# Mutating a nanobody against a DNA methyltransferase

The target was site-specific DNA-methyltransferase (adenine-specific).

Target sequence: MANKYQITNQKQLREAFWQFCDECGIDYTGKKTKFNLDLNMTFNDWKDGLQKDGVISDKLCFRALLY

Starting nanobody, numbered sequentially rather than by an antibody scheme: QVQLQESGGGLVAAGGSLRLSCAASGNSFSRYSYGWYRQAPGKERELVASIYLPIITDYADSVKGRFTISRDNAKNTVYLAMASLKPEDTAVYYCAAAERTPKGGLPRRPSEYDYWGQGTQVTVSS

All structures here were modeled, and the effects on binding are estimates that no experiment has tested.

## The helical face around target F20, E23 and W46

The first mutant combined L53Q and P102H. In the nanobody's CDR2 loop, L53 had rested against target A16, Q19 and F20, while P102 in CDR3 had shared a backbone hydrogen bond with target W46. The pair was predicted to bind far worse than the starting design, which remained the running best. No reliable binding position emerged, leaving no contacts to show which mutation was responsible.

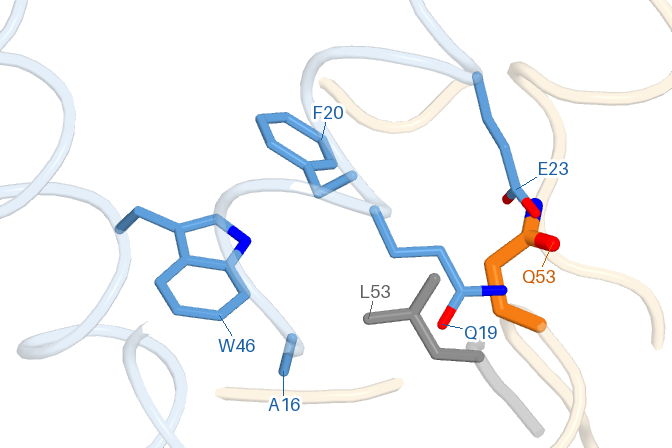
L53Q overlaid on the starting pose near target A16, Q19 and F20, with the old side chain gray, the new one orange and target residues blue. These views use one predicted model apiece and draw its polar contacts as dashes; the discussion ignores those that don't recur across predictions.

Next came R31K, R100M and K103Y. In CDR1, R31 had touched target C24. R100 had lain against target F20 and C24 and formed a salt bridge with E23, while K103 had grazed target D45, W46 and G49. These mutations were expected to reduce affinity sharply. The complex could not be modeled with confidence, but methionine has no charge to offer E23, which may have contributed.

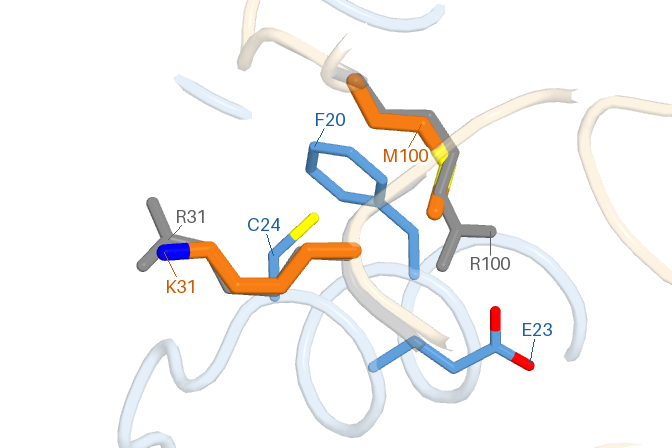
R100M and R31K beside target F20, E23 and C24.

Another mutant carried S30T, R100I and G104D. S30 had hydrogen-bonded to the backbone of target E23, R100 had paired with that residue's carboxylate, and G104 had brushed target W46 and G49. The combination was predicted to be very harmful. Its placement was uncertain, and again the loss of the nanobody's positive charge at position 100 was a plausible cause.

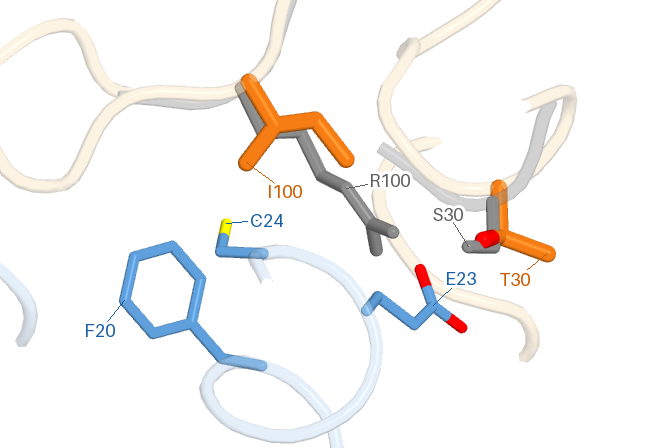
R100I and S30T with target F20, E23 and C24.

S30T was then combined with I55N and R100K. Both S30 and R100 had engaged target E23, and I55 had leaned on target I7. This mutant was predicted to bind better, and it became the running best. T30 kept the hydrogen bond, and K100 kept the salt bridge and the contact with target C24, while N55 only skimmed target Q6. In the nanobody framework, R71 gained a salt bridge to E23 as N73 lost its hydrogen bond there. Better charge pairing around E23 may explain the gain, although no mutation was tested alone.

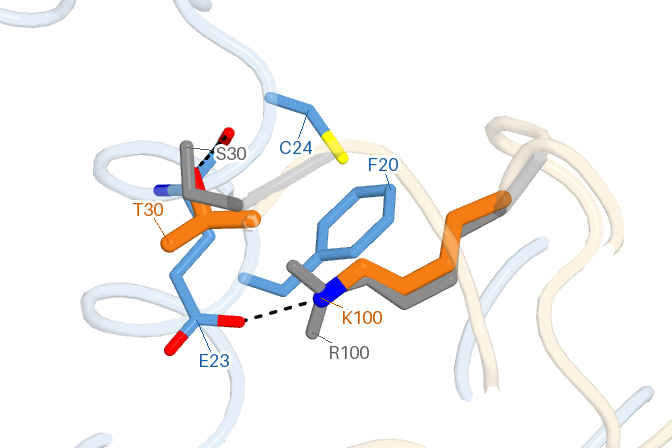
R100K and S30T next to target F20, E23 and C24.

On this new background, T30S was paired with P102V. T30 had bonded to the backbone of target E23, and P102 to that of target W46. The changes were expected to hurt. Both bonds survived, so the contacts did not explain the decline. Losing threonine's methyl group or proline's backbone restraint could have mattered.

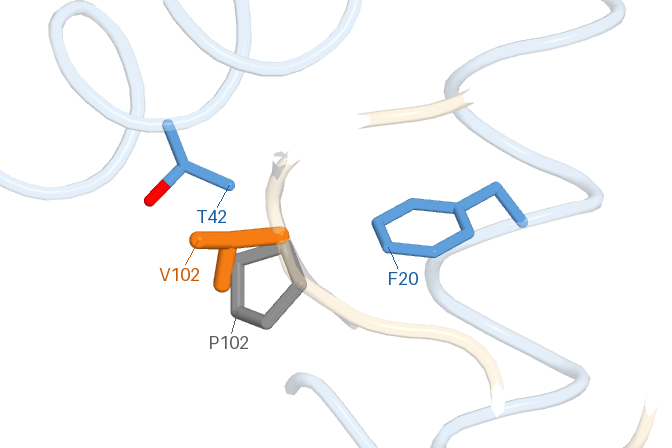
P102V near target F20 and T42.

## Target A16, Q19 and the patch around D53

T30H, L53Y and R108T altered all three binding loops. T30 had contacted target E23, L53 had covered target A16, Q19 and F20, and R108 had held target D53 through a salt bridge and a hydrogen bond. The mutant was predicted to bind far worse. It found no dependable orientation. The larger rings may have been hard to accommodate, and threonine could not replace arginine's charge.

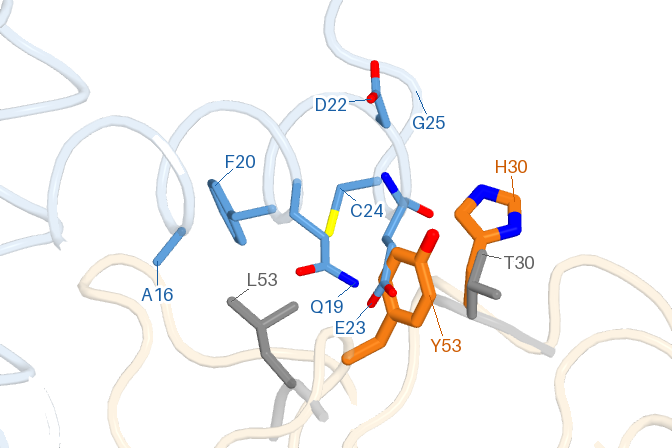
L53Y and T30H overlaid on the earlier pose, with target A16, Q19, F20 and E23.

L53A and P54R changed neighboring CDR2 residues. Both had touched target Q19, with L53 also reaching A16 and F20. Together they were predicted to be strongly deleterious. The model gave no trustworthy contacts, but alanine offers less packing surface than leucine, and replacing proline may have loosened the loop.

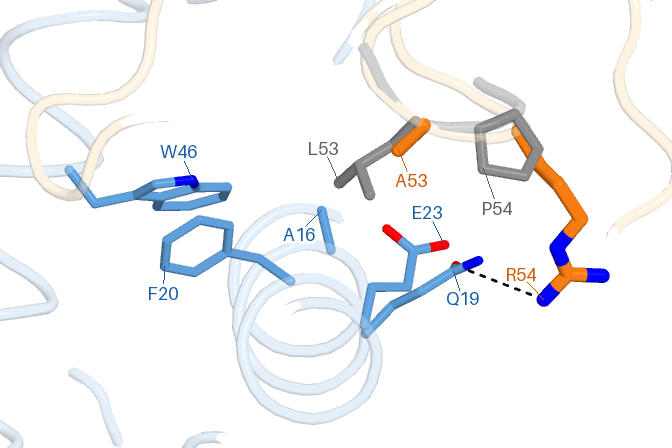
L53A and P54R beside target A16, Q19 and F20.

K100P and L106I followed. K100 had supplied a salt bridge to target E23, while L106 had rested on target D53 and bonded to it through its own backbone. A large loss of affinity was expected. The binding geometry was unresolved. Proline removes both the charge and a backbone hydrogen-bond donor, making K100P a reasonable suspect, though L106I could also have contributed.

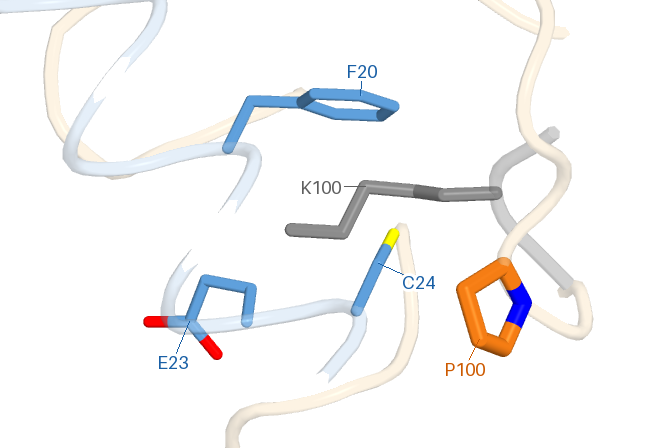
K100P with target F20, E23 and C24.

The next mutant introduced I56Y, K103I and G104M. I56 had nestled among target I7, L50 and V55, whereas K103 and G104 had made only glancing contact around target W46 and G49. It was predicted to bind much worse. The nanobody adopted a different pose: Y56 met target F20 and I26 and hydrogen-bonded to T42, I103 took over target L50 and V55, and M104 grazed target Q19 and E23. Tyrosine may have fitted poorly in the hydrophobic patch that had held isoleucine.

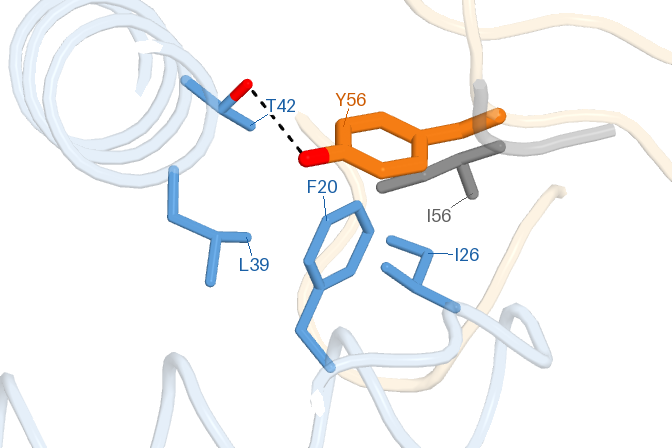
I56Y near target F20, I26 and T42, with the earlier nanobody overlaid on the new pose.

R31G and P102E replaced the arginine that had touched target C24 and the proline that had bonded to the backbone of target W46. This pair was expected to hurt badly. No convincing complex formed in the model. Glycine removes the side chain altogether, and both mutations could have made their loops more flexible.

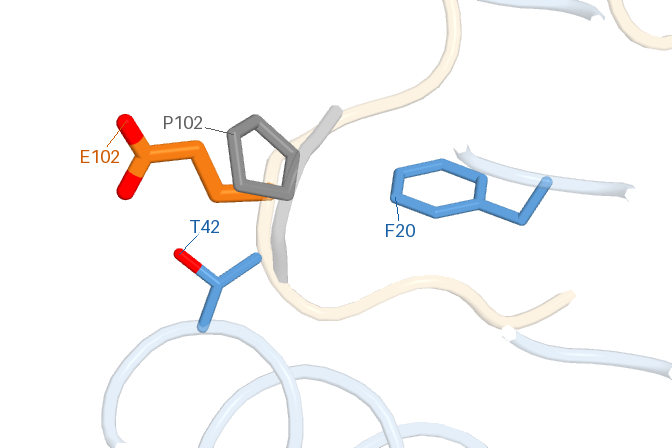
P102E overlaid on the earlier pose beside target F20 and T42.

L53Q was tried with T101S and L106Y. L53 had contacted target A16, Q19 and F20, T101 had just reached target F20, and L106 had sat against target D53. The set was predicted to be beneficial and was carried forward as the running best. Q53 stayed against A16 and Q19 and added a hydrogen bond to the A16 backbone. Y106 preserved the backbone bond to D53 and lay against target V55, while S101 remained peripheral. The nanobody's T57 gained another hydrogen bond to target Q6. The added bonds may have outweighed lost packing by nanobody Y52 and P54, and the approach of its E112 to the similarly negative D53.

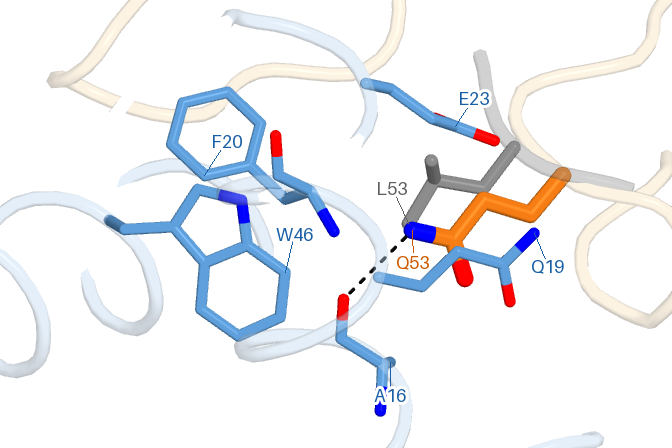
L53Q among target A16, Q19, F20 and W46.

## Target W46, V55 and the loop at Q6

P102R, G104M and R108K all fell within CDR3. P102 had bonded to the backbone of target W46, G104 had brushed target D45, W46 and G49, and R108 had bonded to the backbone of target D53. The result was predicted to bind far worse. R102 kept its backbone bond and reached target T42, but M104 scarcely engaged the target. K108 touched D53 without a hydrogen bond, and nanobody T57 lost its extra bond to target Q6. Those polar losses may have cost more than the new packing supplied.

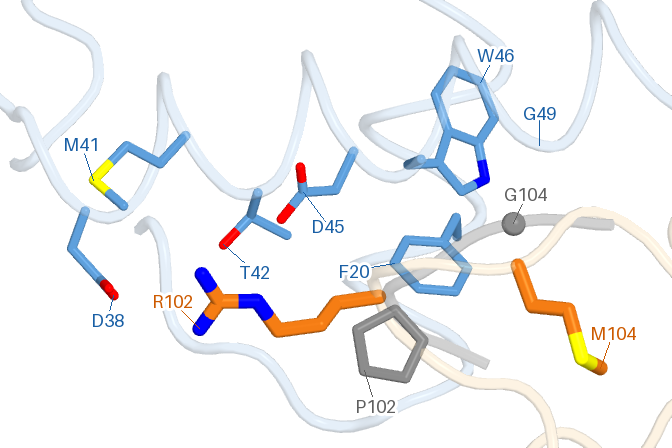
P102R and G104M alongside target T42, D45, W46 and G49.

R31Y and Y106F came next. R31 had rested on target C24, and Y106 had contacted target D53 and V55. The mutations were expected to reduce affinity. Y31 touched target E23 and C24, and F106 reproduced tyrosine's contacts, so neither site offered an obvious explanation. The extra bond between nanobody T57 and target Q6 disappeared again, which may have played a part.

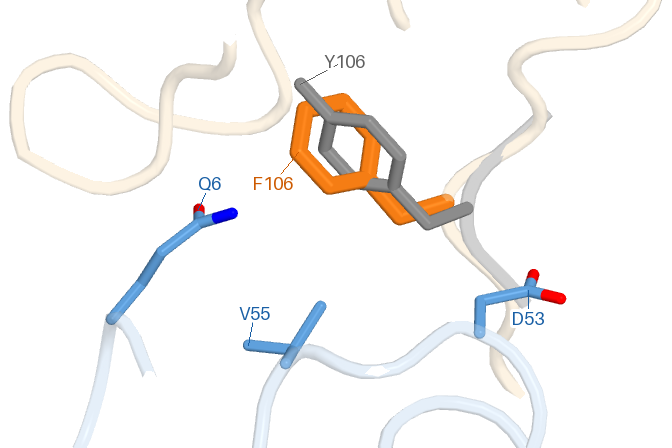
Y106F with target Q6, D53 and V55.

Another mutant joined R31G, Y52K and Y106W. R31 had touched target C24, Y52 had hydrogen-bonded to target W46, and Y106 had lain on target V55. It was predicted to be highly deleterious. G31 and K52 made only faint contact, while W106 kept its backbone bond to target D53 but left V55. Nanobody Q53 traded its packing on target A16 and Q19 for contact with F20 and a bond to Q19. Losing the W46 bond, along with the extra bond to target Q6, probably weakened the fit.

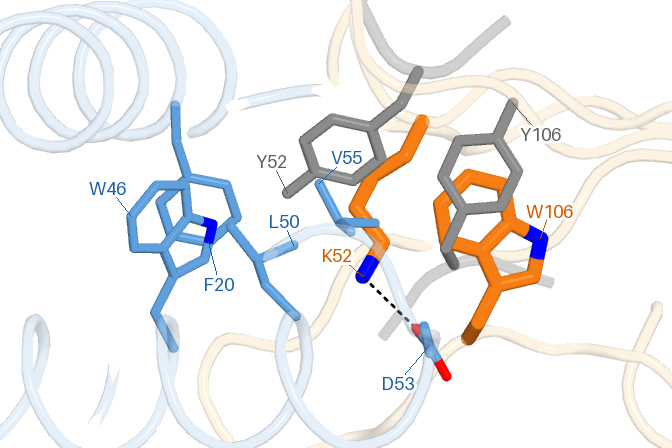
Y52K and Y106W near target W46, L50, D53 and V55.

Y52W, K100V and G104I were then made together. Y52 had bonded to target W46, K100 had engaged target F20, E23 and C24, and G104 had skimmed the helix around target G49. Affinity was expected to fall steeply. The nanobody could not be placed reliably, as with every earlier uncharged replacement at position 100. That pattern suggested a need for the salt bridge, though other mutations were always present.

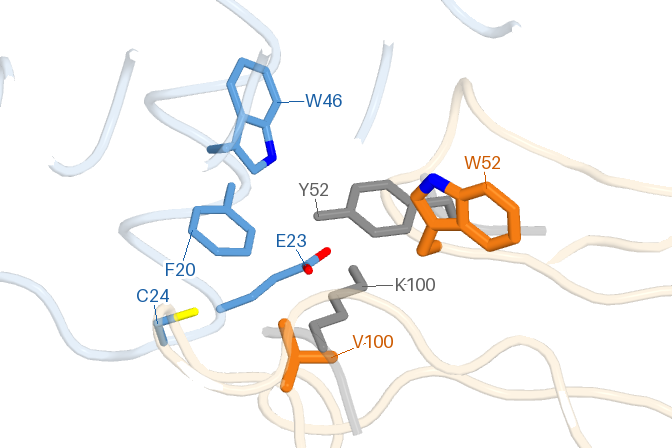
K100V and Y52W beside target F20, E23, C24 and W46.

P54G and T57S trimmed CDR2. P54 had only grazed target Q19, while T57 had bonded to target Q6 through both backbone and side chain. The mutant was predicted to bind far worse. G54 still grazed Q19, S57 retained only the backbone bond, and nanobody Q53 lost its packing against target A16. Gains elsewhere, including a salt bridge from R108 to target D53, apparently did not compensate. A more flexible CDR2 was one possible reason.

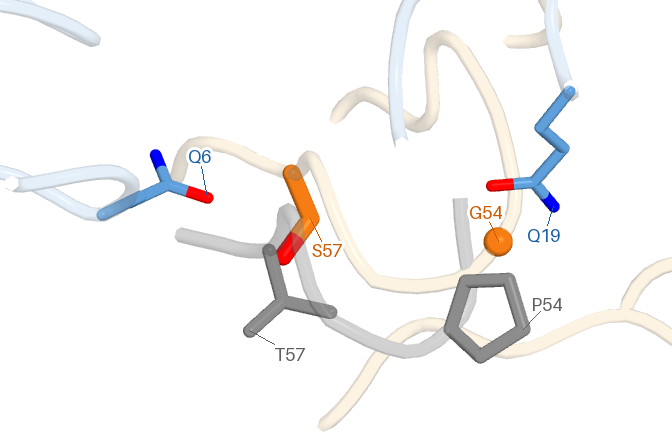
T57S and P54G with target Q6 and Q19.

## CDR3 along the target helix from T42 to D53

P102H was paired with P107G. P102 had made its backbone bond to target W46, and P107 had had no consistent contact. This mutant was expected to enhance affinity and became the running best. H102 kept the bond and set its ring against target F20, T42 and D45. Y106 gave up its bond to target D53 and contact with V55, instead bonding to the W46 backbone and touching G49. Nanobody N55 gained a backbone bond to target Q6. Histidine's broader contact may have helped, with glycine perhaps letting CDR3 adjust. Both mutations from the first mutant were now present, suggesting that their value depended on the surrounding sequence.

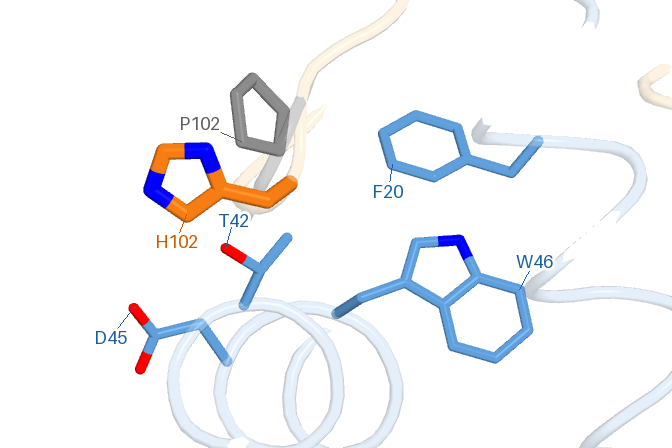
P102H among target F20, T42, D45 and W46.

N55I and H102P restored starting residues alongside Y106I. N55 had bonded to target Q6, H102 had contacted target F20, T42, D45 and W46, and Y106 had bonded to W46 while covering target G49, L50 and D53. The combination was predicted to be very harmful. I55 hardly reached Q6, P102 retained only its backbone bond, and I106 shifted to target D53 and V55. Nanobody T30 also lost its bond to target E23. Reduced coverage of the helix probably contributed.

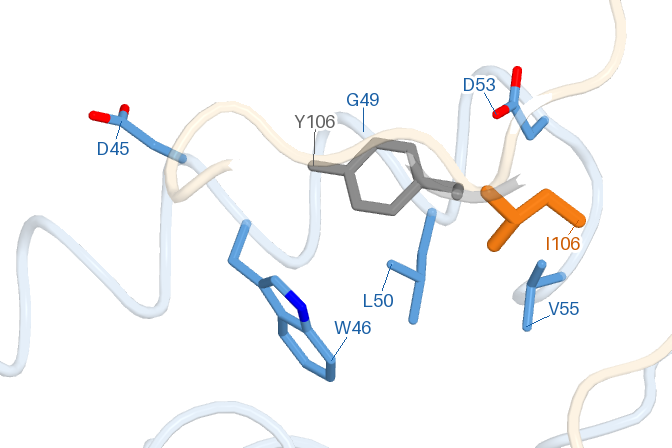
Y106I beside target W46, G49, L50, D53 and V55.

## The whole interface

The best design overall carried S30T, L53Q, I55N, R100K, T101S, P102H, L106Y and P107G. It was predicted to bind far better than the start, with a confidently modeled interface.

Final sequence: QVQLQESGGGLVAAGGSLRLSCAASGNSFTRYSYGWYRQAPGKERELVASIYQPNITDYADSVKGRFTISRDNAKNTVYLAMASLKPEDTAVYYCAAAEKSHKGGYGRRPSEYDYWGQGTQVTVSS

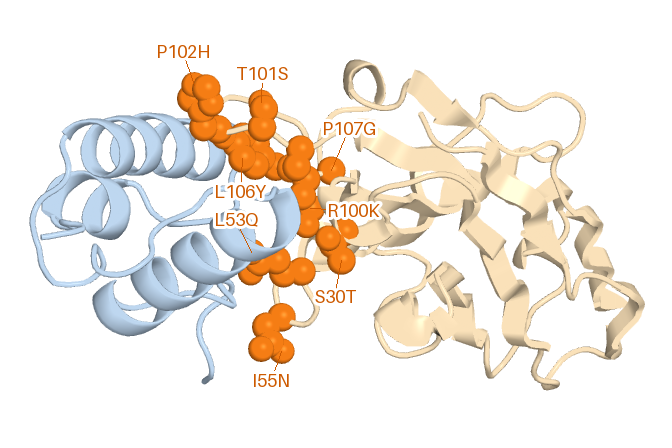
The final complex, with the target pale blue, the nanobody pale orange and side chains that differ from the start as orange spheres.

The predictions favored positive charge facing the target's acidic residues: nanobody K100 and R71 at target E23, supported by a hydrogen bond from T30, and nanobody R108 and R109 at target D53. Between those sites, they favored rings with polar groups, with nanobody H102 and Y106 lying along the helix and Y52 bonding to target W46. Histidine's gain appeared only alongside G107.

In CDR2, the favored combination had Q53 bonding to the backbone of target A16, aliphatic I56 against target I7, and N55 and T57 bonding to target Q6.

The predictions disfavored mutants that removed the charge at nanobody position 100, put a bulky ring at 56, or replaced R31, Y52, P54, G104 or R108. Because every mutant combined changes, these preferences apply most securely to the combinations modeled.